# Fitting a nanobody to a strand edge of a Streptomyces protein

The surface this nanobody covers is the edge of a β-strand, together with the loop leading into it and one face of a nearby helix. It belongs to a glycoside hydrolase family 20 zincin-like fold domain-containing protein from Streptomyces. Every structure and binding outcome here is predicted rather than measured.

Target sequence: MPAPTDWTPGPGHYRHTRATRLVADGPEERRVAGTLADDLRAAGHGTVPAVRGGARTGDIVIDVRPDRASLNTEGYELRSGARLSVTAATDTGTFCGTRTVLQLLGRP

Starting nanobody: QVQLVESGGGVVQPGRSLRLSCAASGSVSSILLMGWYRQAPGKQRELVASIIIVISLTNYADSVKGRFTISRDNSKNTMYLQMNSLKPEDTAVYYCYALDYNIIRVGGPPDDAYWGQGTQVTVSS

Computed backbone of the complex, before any changes:
């Protein structure tokens, strides 16, 4: 696997690579993931497949958690590590989080 | 560790302005987001404004949008809150907060944040 040519400017240790996938299990998450995949392609990050199931190193995880009532309707949390998670109480919140991810990643 | 020190609070008449400052020291390079919460007597803390440091992306509570402006001086590791058109409802203790290293949270309480000690803002009516 070739070494990535750019480091993610994102929070923490997250590293975006050619192996990165979008992990989205529910229908709301999958809609947001689809839009993010299109935007990543338009920004020059290539095709980033959306998948279901367990996350791996380098993945972006989109997760709607209605029990996160402390986040308002557009609120979100980005948490970085081996993977980057976008968590919100609503699909609108996860969408807002993906806009921030695009700005943090920039163009390759 | 990060230490945060607020200043700039005071007593003002309605319609006037104040500027709050939050000076950060310690491991400041690890800070990803800074912001302001406020707490009025007998009420829960509420979000006022935040800024994602690396991209200068701001977020405001609806109650302050258009009146308050958050900004940052990179050279001084200092965040500011310019508060214009102050109202009696703005009376509260204002707390600076920061999220470090691997967390950005917008639109909700900052679990595991560093907090300042607070500065009182009183708008007399």

The binder's CDR3 loop runs along the strand, where its N102, I104 and V106 form backbone hydrogen bonds with target S80, L78 and Y76. From CDR2, I55 and L57 rest against the helix. Each step mutates the template, meaning the best design so far.

## CDR3 along the strand edge

Step 1. Introduce L32→F + I55→V + R105→W and what you get is a large decline in predicted binding. In the template, R105 forms a salt bridge with target E77, I55 lies against target Q103 and L104, and L32 has no steady partner. The variant cannot be placed reliably on the target. Losing the salt bridge is a plausible cost, but the three mutations cannot be judged separately.

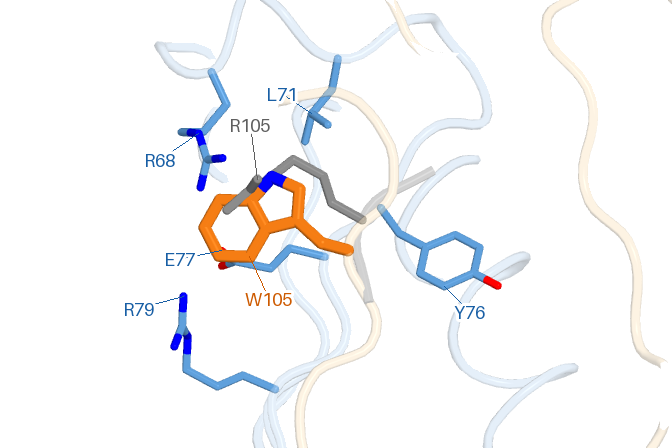
Binder R105→W near target R68, L71, E77 and R79, with the old side chain gray, the new one orange and target residues blue. In every panel, a dashed line is a polar contact in that particular model; the discussion ignores those that don't recur across predictions.

Step 2. Engineered into the template, Y101→L + I103→M + G107→S greatly loosens modelled binding. Originally, binder Y101 grazes target P11 and H13, I103 leans on target E77 and R79, and G107 bonds to the backbone of target N72. No dependable complex emerges afterward, so the contacts do not reveal which change matters.

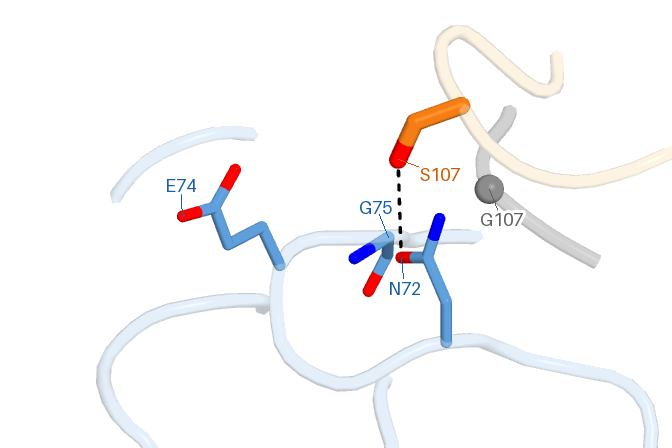
Binder G107→S beside target N72, E74 and G75.

Step 3. Binding is computed for Y101→W + V106→I + G108→D, which hurts it badly. Binder V106 starts out paired with target Y76, while G108 only brushes target S70 and L71. With no trustworthy model of the variant, extra bulk at 101 or 106 and a new negative charge near target E77 all remain possible causes.

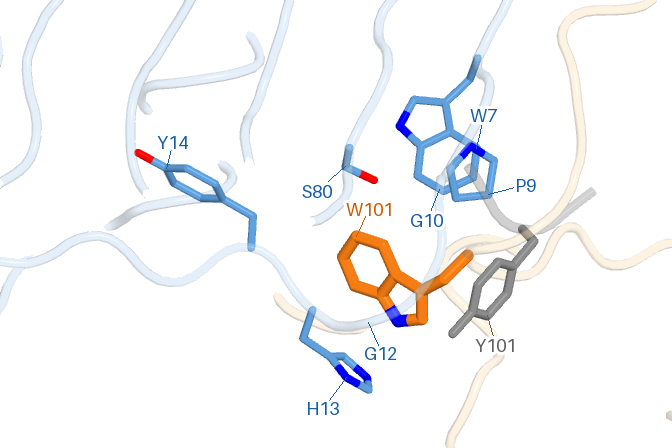
Binder Y101→W among target W7, P9, G10, G12 and H13.

Step 4. The predicted affinity for I103→T + G108→W is improved. Where glycine offered almost nothing, binder W108 spreads its ring across target R68, S70, G75, Y76, E77, T87 and A88. Binder T103 stays against target E77 and adds a hydrogen bond to R79. Both the buried ring and the polar bond may contribute.

The binder also shifts. Its framework L47 meets target L71, R105 moves away from target R68 and L71, and G107 trades its bond with target N72 for bonds with S70 and L71. Both mutations enter the template.

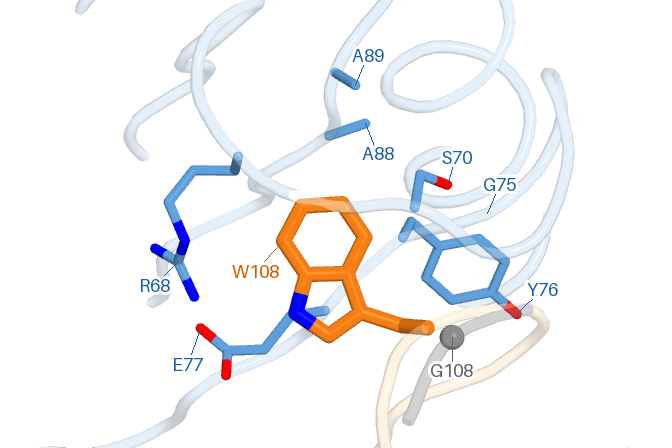
Binder G108→W with target R68, S70, G75, Y76, E77 and A88.

## Backbone pairing and the helix face

Step 5. Introduce I52→F + G107→S and predicted binding falls steeply. Binder I52 lightly touches target Y76 and T100, and G107 holds target S70 and L71 through its backbone. Both replacements are larger and might crowd their surroundings, but the variant gives no reliable structure in which to check this.

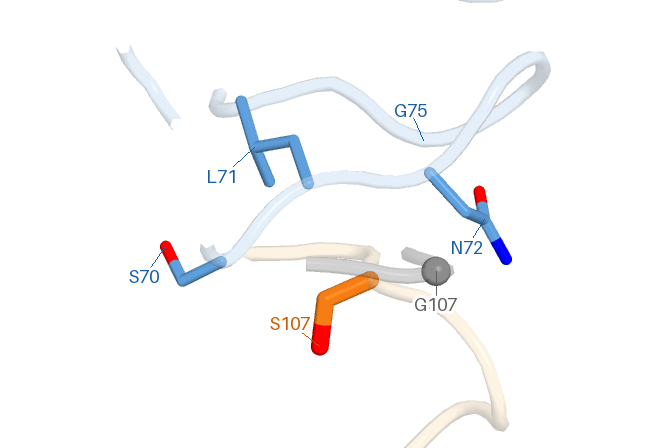
Binder G107→S beside target S70, L71, N72 and G75.

Step 6. Built into the template, V106→P sharply weakens computed binding. Valine both rests on target Y76 and pairs with its backbone, whereas the proline variant finds no convincing fit. Proline lacks an amide hydrogen and restricts the chain's shape, so it probably disrupts the strand pairing.

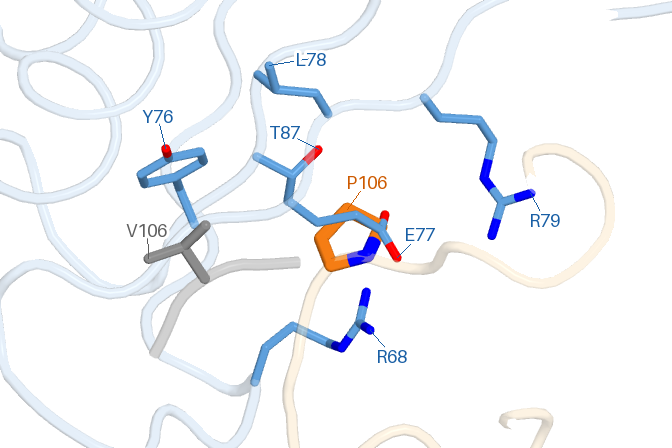
Binder V106→P laid onto the earlier pose, near target Y76, E77 and L78.

Step 7. Binding is modelled for I55→D, which does it great harm. Isoleucine sits against Q103 and L104 on the target helix, and with aspartate the binder has no clear placement. The likely reason is that a short, charged side chain gives up hydrophobic contact and is costly to remove from water.

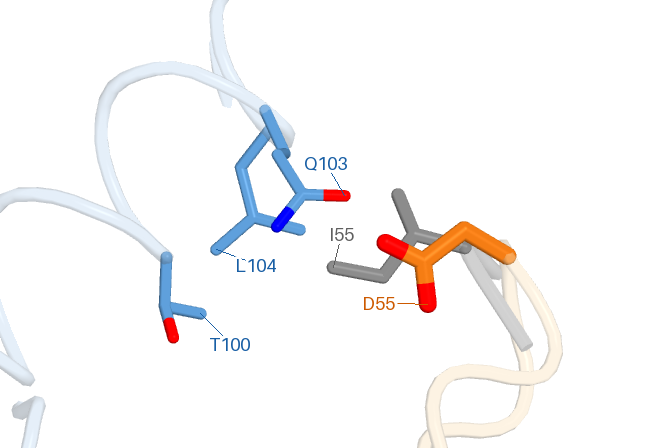
Binder I55→D laid onto the earlier pose, facing target T100, Q103 and L104.

Step 8. Expected affinity for V106→I + G107→R + P109→Y is severely compromised. In the template, V106 pairs with the strand, G107 bonds to the target loop, and P109 rests on target A69 and L71. Enlarging all three may overfill this stretch, although the resulting complex is too uncertain to show it.

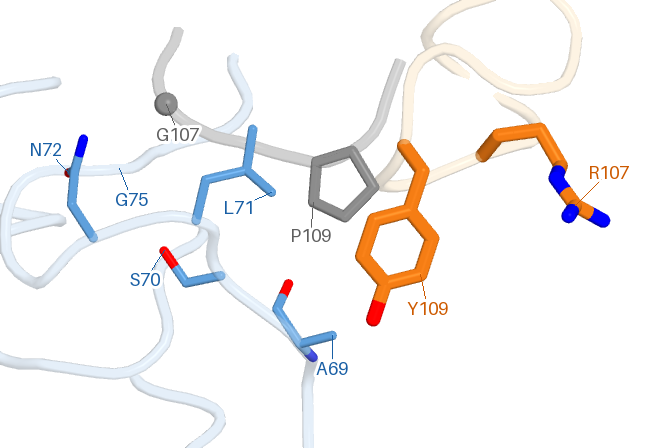
Binder G107→R + P109→Y laid onto the earlier pose, by target A69, S70, L71 and N72.

Step 9. Introduce V54→Q and you get an improvement in predicted binding. Valine scarcely reaches target L104, while glutamine settles against it. Glutamine has a polar tip, but its longer chain can also pack against a leucine, so added reach probably explains the gain. Q54 is carried forward.

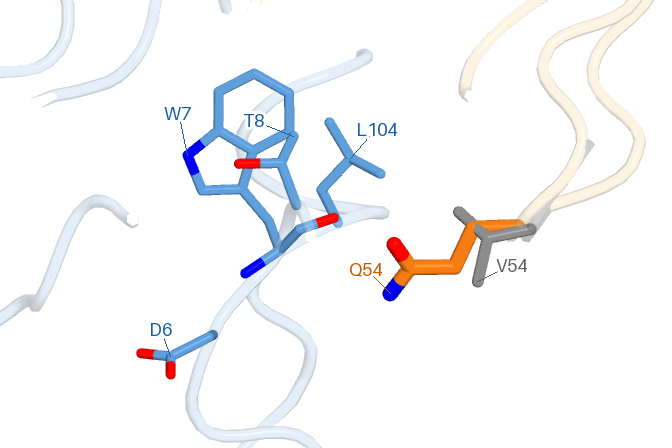
Binder V54→Q with target D6, W7, T8 and L104.

## The strand and its flanking loops

Step 10. Added to the template, G107→N + D111→E greatly loosens predicted binding. Binder G107 supplies backbone bonds to target S70 and L71, whereas D111 has no lasting contact. The variant yields no credible complex. Position 107 is the more natural suspect, though this pair alone cannot establish that.

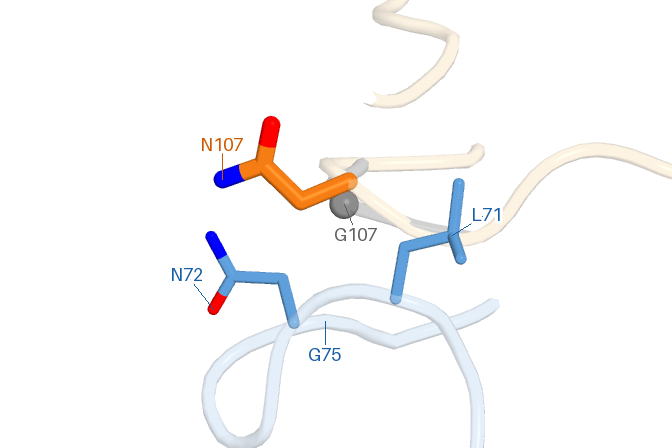
Binder G107→N beside target L71, N72 and G75.

Step 11. Binding is computed for I104→Y + R105→H, which damages it heavily. Before the change, binder I104 touches target W7 and pairs with L78, and R105 forms its salt bridge with target E77. Afterward the binder sits differently, with Y104 on target F95, C96 and R99, and H105 on target Q103. These new contacts appear to be a poor exchange for those along the strand.

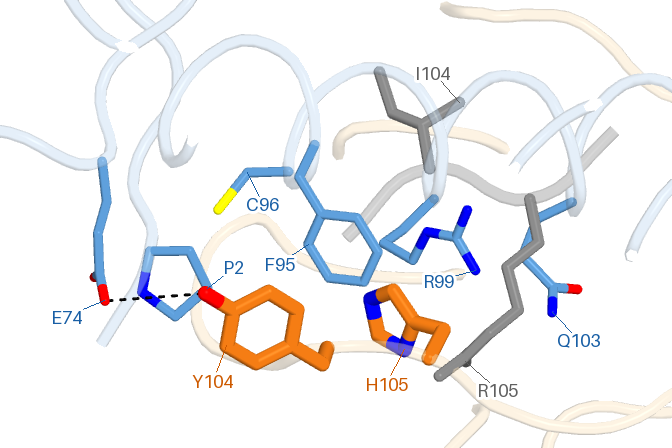
Binder I104→Y + R105→H near target F95, C96, R99 and Q103, with the old binder laid onto the new pose.

Step 12. Predicted affinity for D111→E is essentially unaltered. Neither acidic side chain holds a steady contact, and binder W108 loses touch with target T87 at no evident cost. The template keeps D111. Testing this mutation alone points to G107→N as the source of the trouble in step 10.

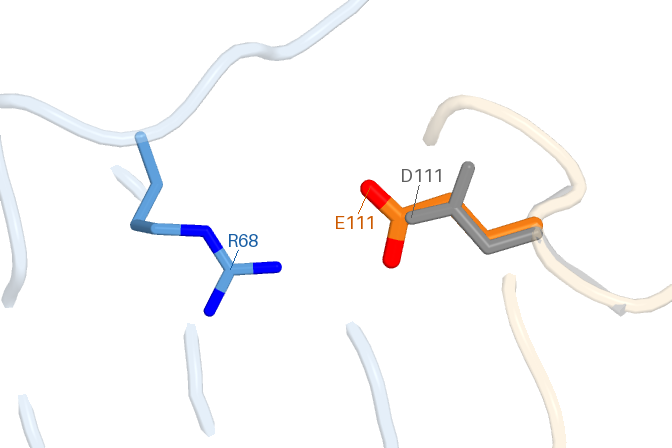
Binder D111→E near target R68.

Step 13. Introduce L32→S + G107→N + D111→E and the result is better modelled binding. In CDR1, L32 has been resting on target T8 and P9, and serine gives that up. Binder N107 keeps the backbone bonds to target S70 and L71 and adds contact with N72, while E111 just reaches target R68. Elsewhere, binder Y101 gains target G10 and I104 packs against target L78. Binder N102 loses one bond to target S80, and T103 leaves target E77.

Only L32→S separates this design from step 10, so it makes the difference in this background. Perhaps releasing CDR1 lets CDR3 settle with asparagine in place, but the contacts do not prove it. A mutation's value can depend on its companions, and all three join the template.

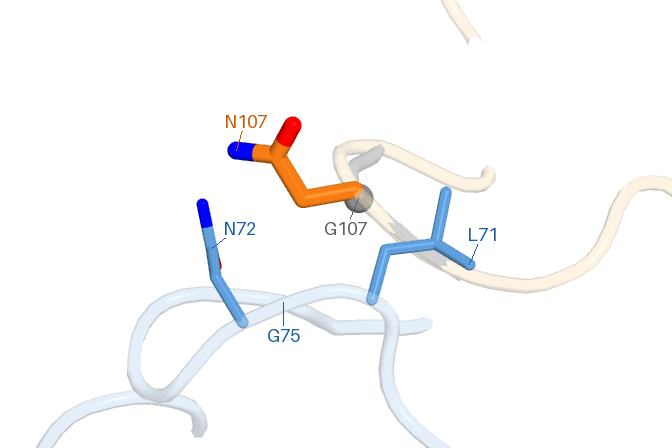
Binder G107→N with target L71, N72 and G75.

Step 14. Engineered into the template, I52→V + T103→N loosens expected binding. Binder N103 bonds to target R79 just as threonine does, but V52 loses the light touch on target Y76 and T100. Binder N107 also loses its bond to target S70, and P109 leaves target L71. These losses seem to outweigh a new salt bridge from binder E111 to target R68 and a contact from Q54 to target P9.

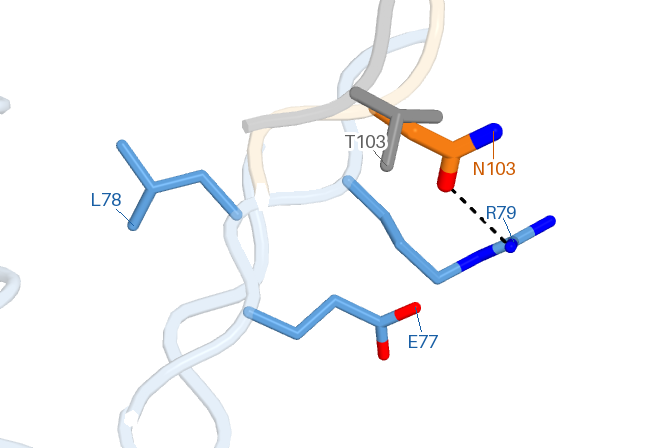
Binder T103→N beside target E77, L78 and R79.

Step 15. Binding is modelled for N107→I, which hurts it. Isoleucine touches target L71, N72 and G75 and retains the backbone bond with L71, but the bond to S70 disappears. Binder W108 also loses target T87, and E111 approaches the like-charged target E77. More packing apparently does not repay the disturbed polar contacts.

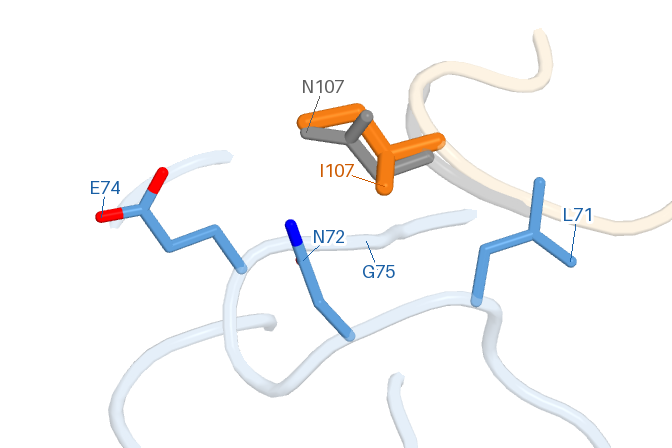
Binder N107→I among target L71, N72, E74 and G75.

Step 16. Computed affinity for Y101→R + P109→T is greatly reduced. Binder Y101 lies on target G10, P11 and G12, and P109 on target A69 and L71. The variant has no well-defined bound position. Removing a ring at each end of the paired strand may cost it support, though neither mutation is tested alone.

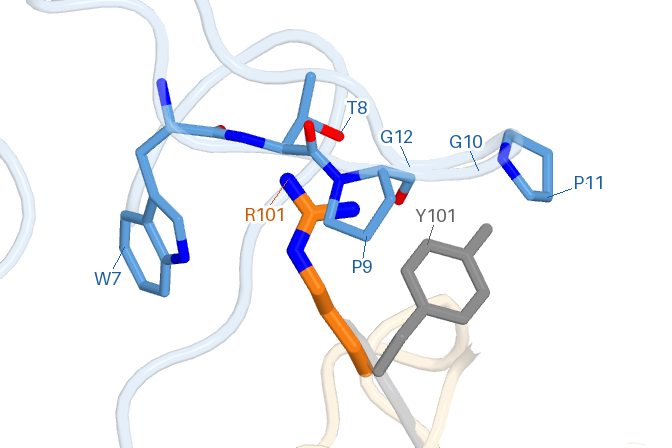
Binder Y101→R laid onto the earlier pose, near target P9, G10, P11 and G12.

## The whole interface

The best design comes from step 13 and carries L32→S + V54→Q + I103→T + G107→N + G108→W + D111→E. It is predicted to bind far better than the starting nanobody.

Final sequence: QVQLVESGGGVVQPGRSLRLSCAASGSVSSISLMGWYRQAPGKQRELVASIIIQISLTNYADSVKGRFTISRDNSKNTMYLQMNSLKPEDTAVYYCYALDYNTIRVNWPPEDAYWGQGTQVTVSS

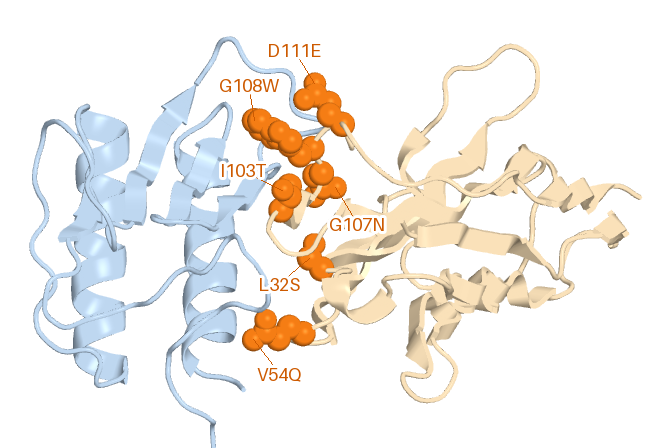
The final complex, with the target pale blue, the binder pale orange and side chains that differ from the start as orange spheres.

The predictions favor a CDR3 that pairs with the target strand through the backbones of binder 102, 104 and 106. Around that core, the preferred design has threonine at 103 bonding to target R79, arginine at 105 opposite target E77, and a broad tryptophan ring at 108. Binder Y101 and P109 cover the flanking loops. On the helix, the models favor hydrophobic I55, with L57 retained beside it and the longer glutamine at 54.

Binder position 107 does best with its backbone bonds to target S70 and L71 intact, and asparagine there is favored only alongside serine at 32. Position 111 tolerates either acidic residue. The predictions argue against proline at 106, aspartate at 55, isoleucine at 107, and the tested combinations that replace R105.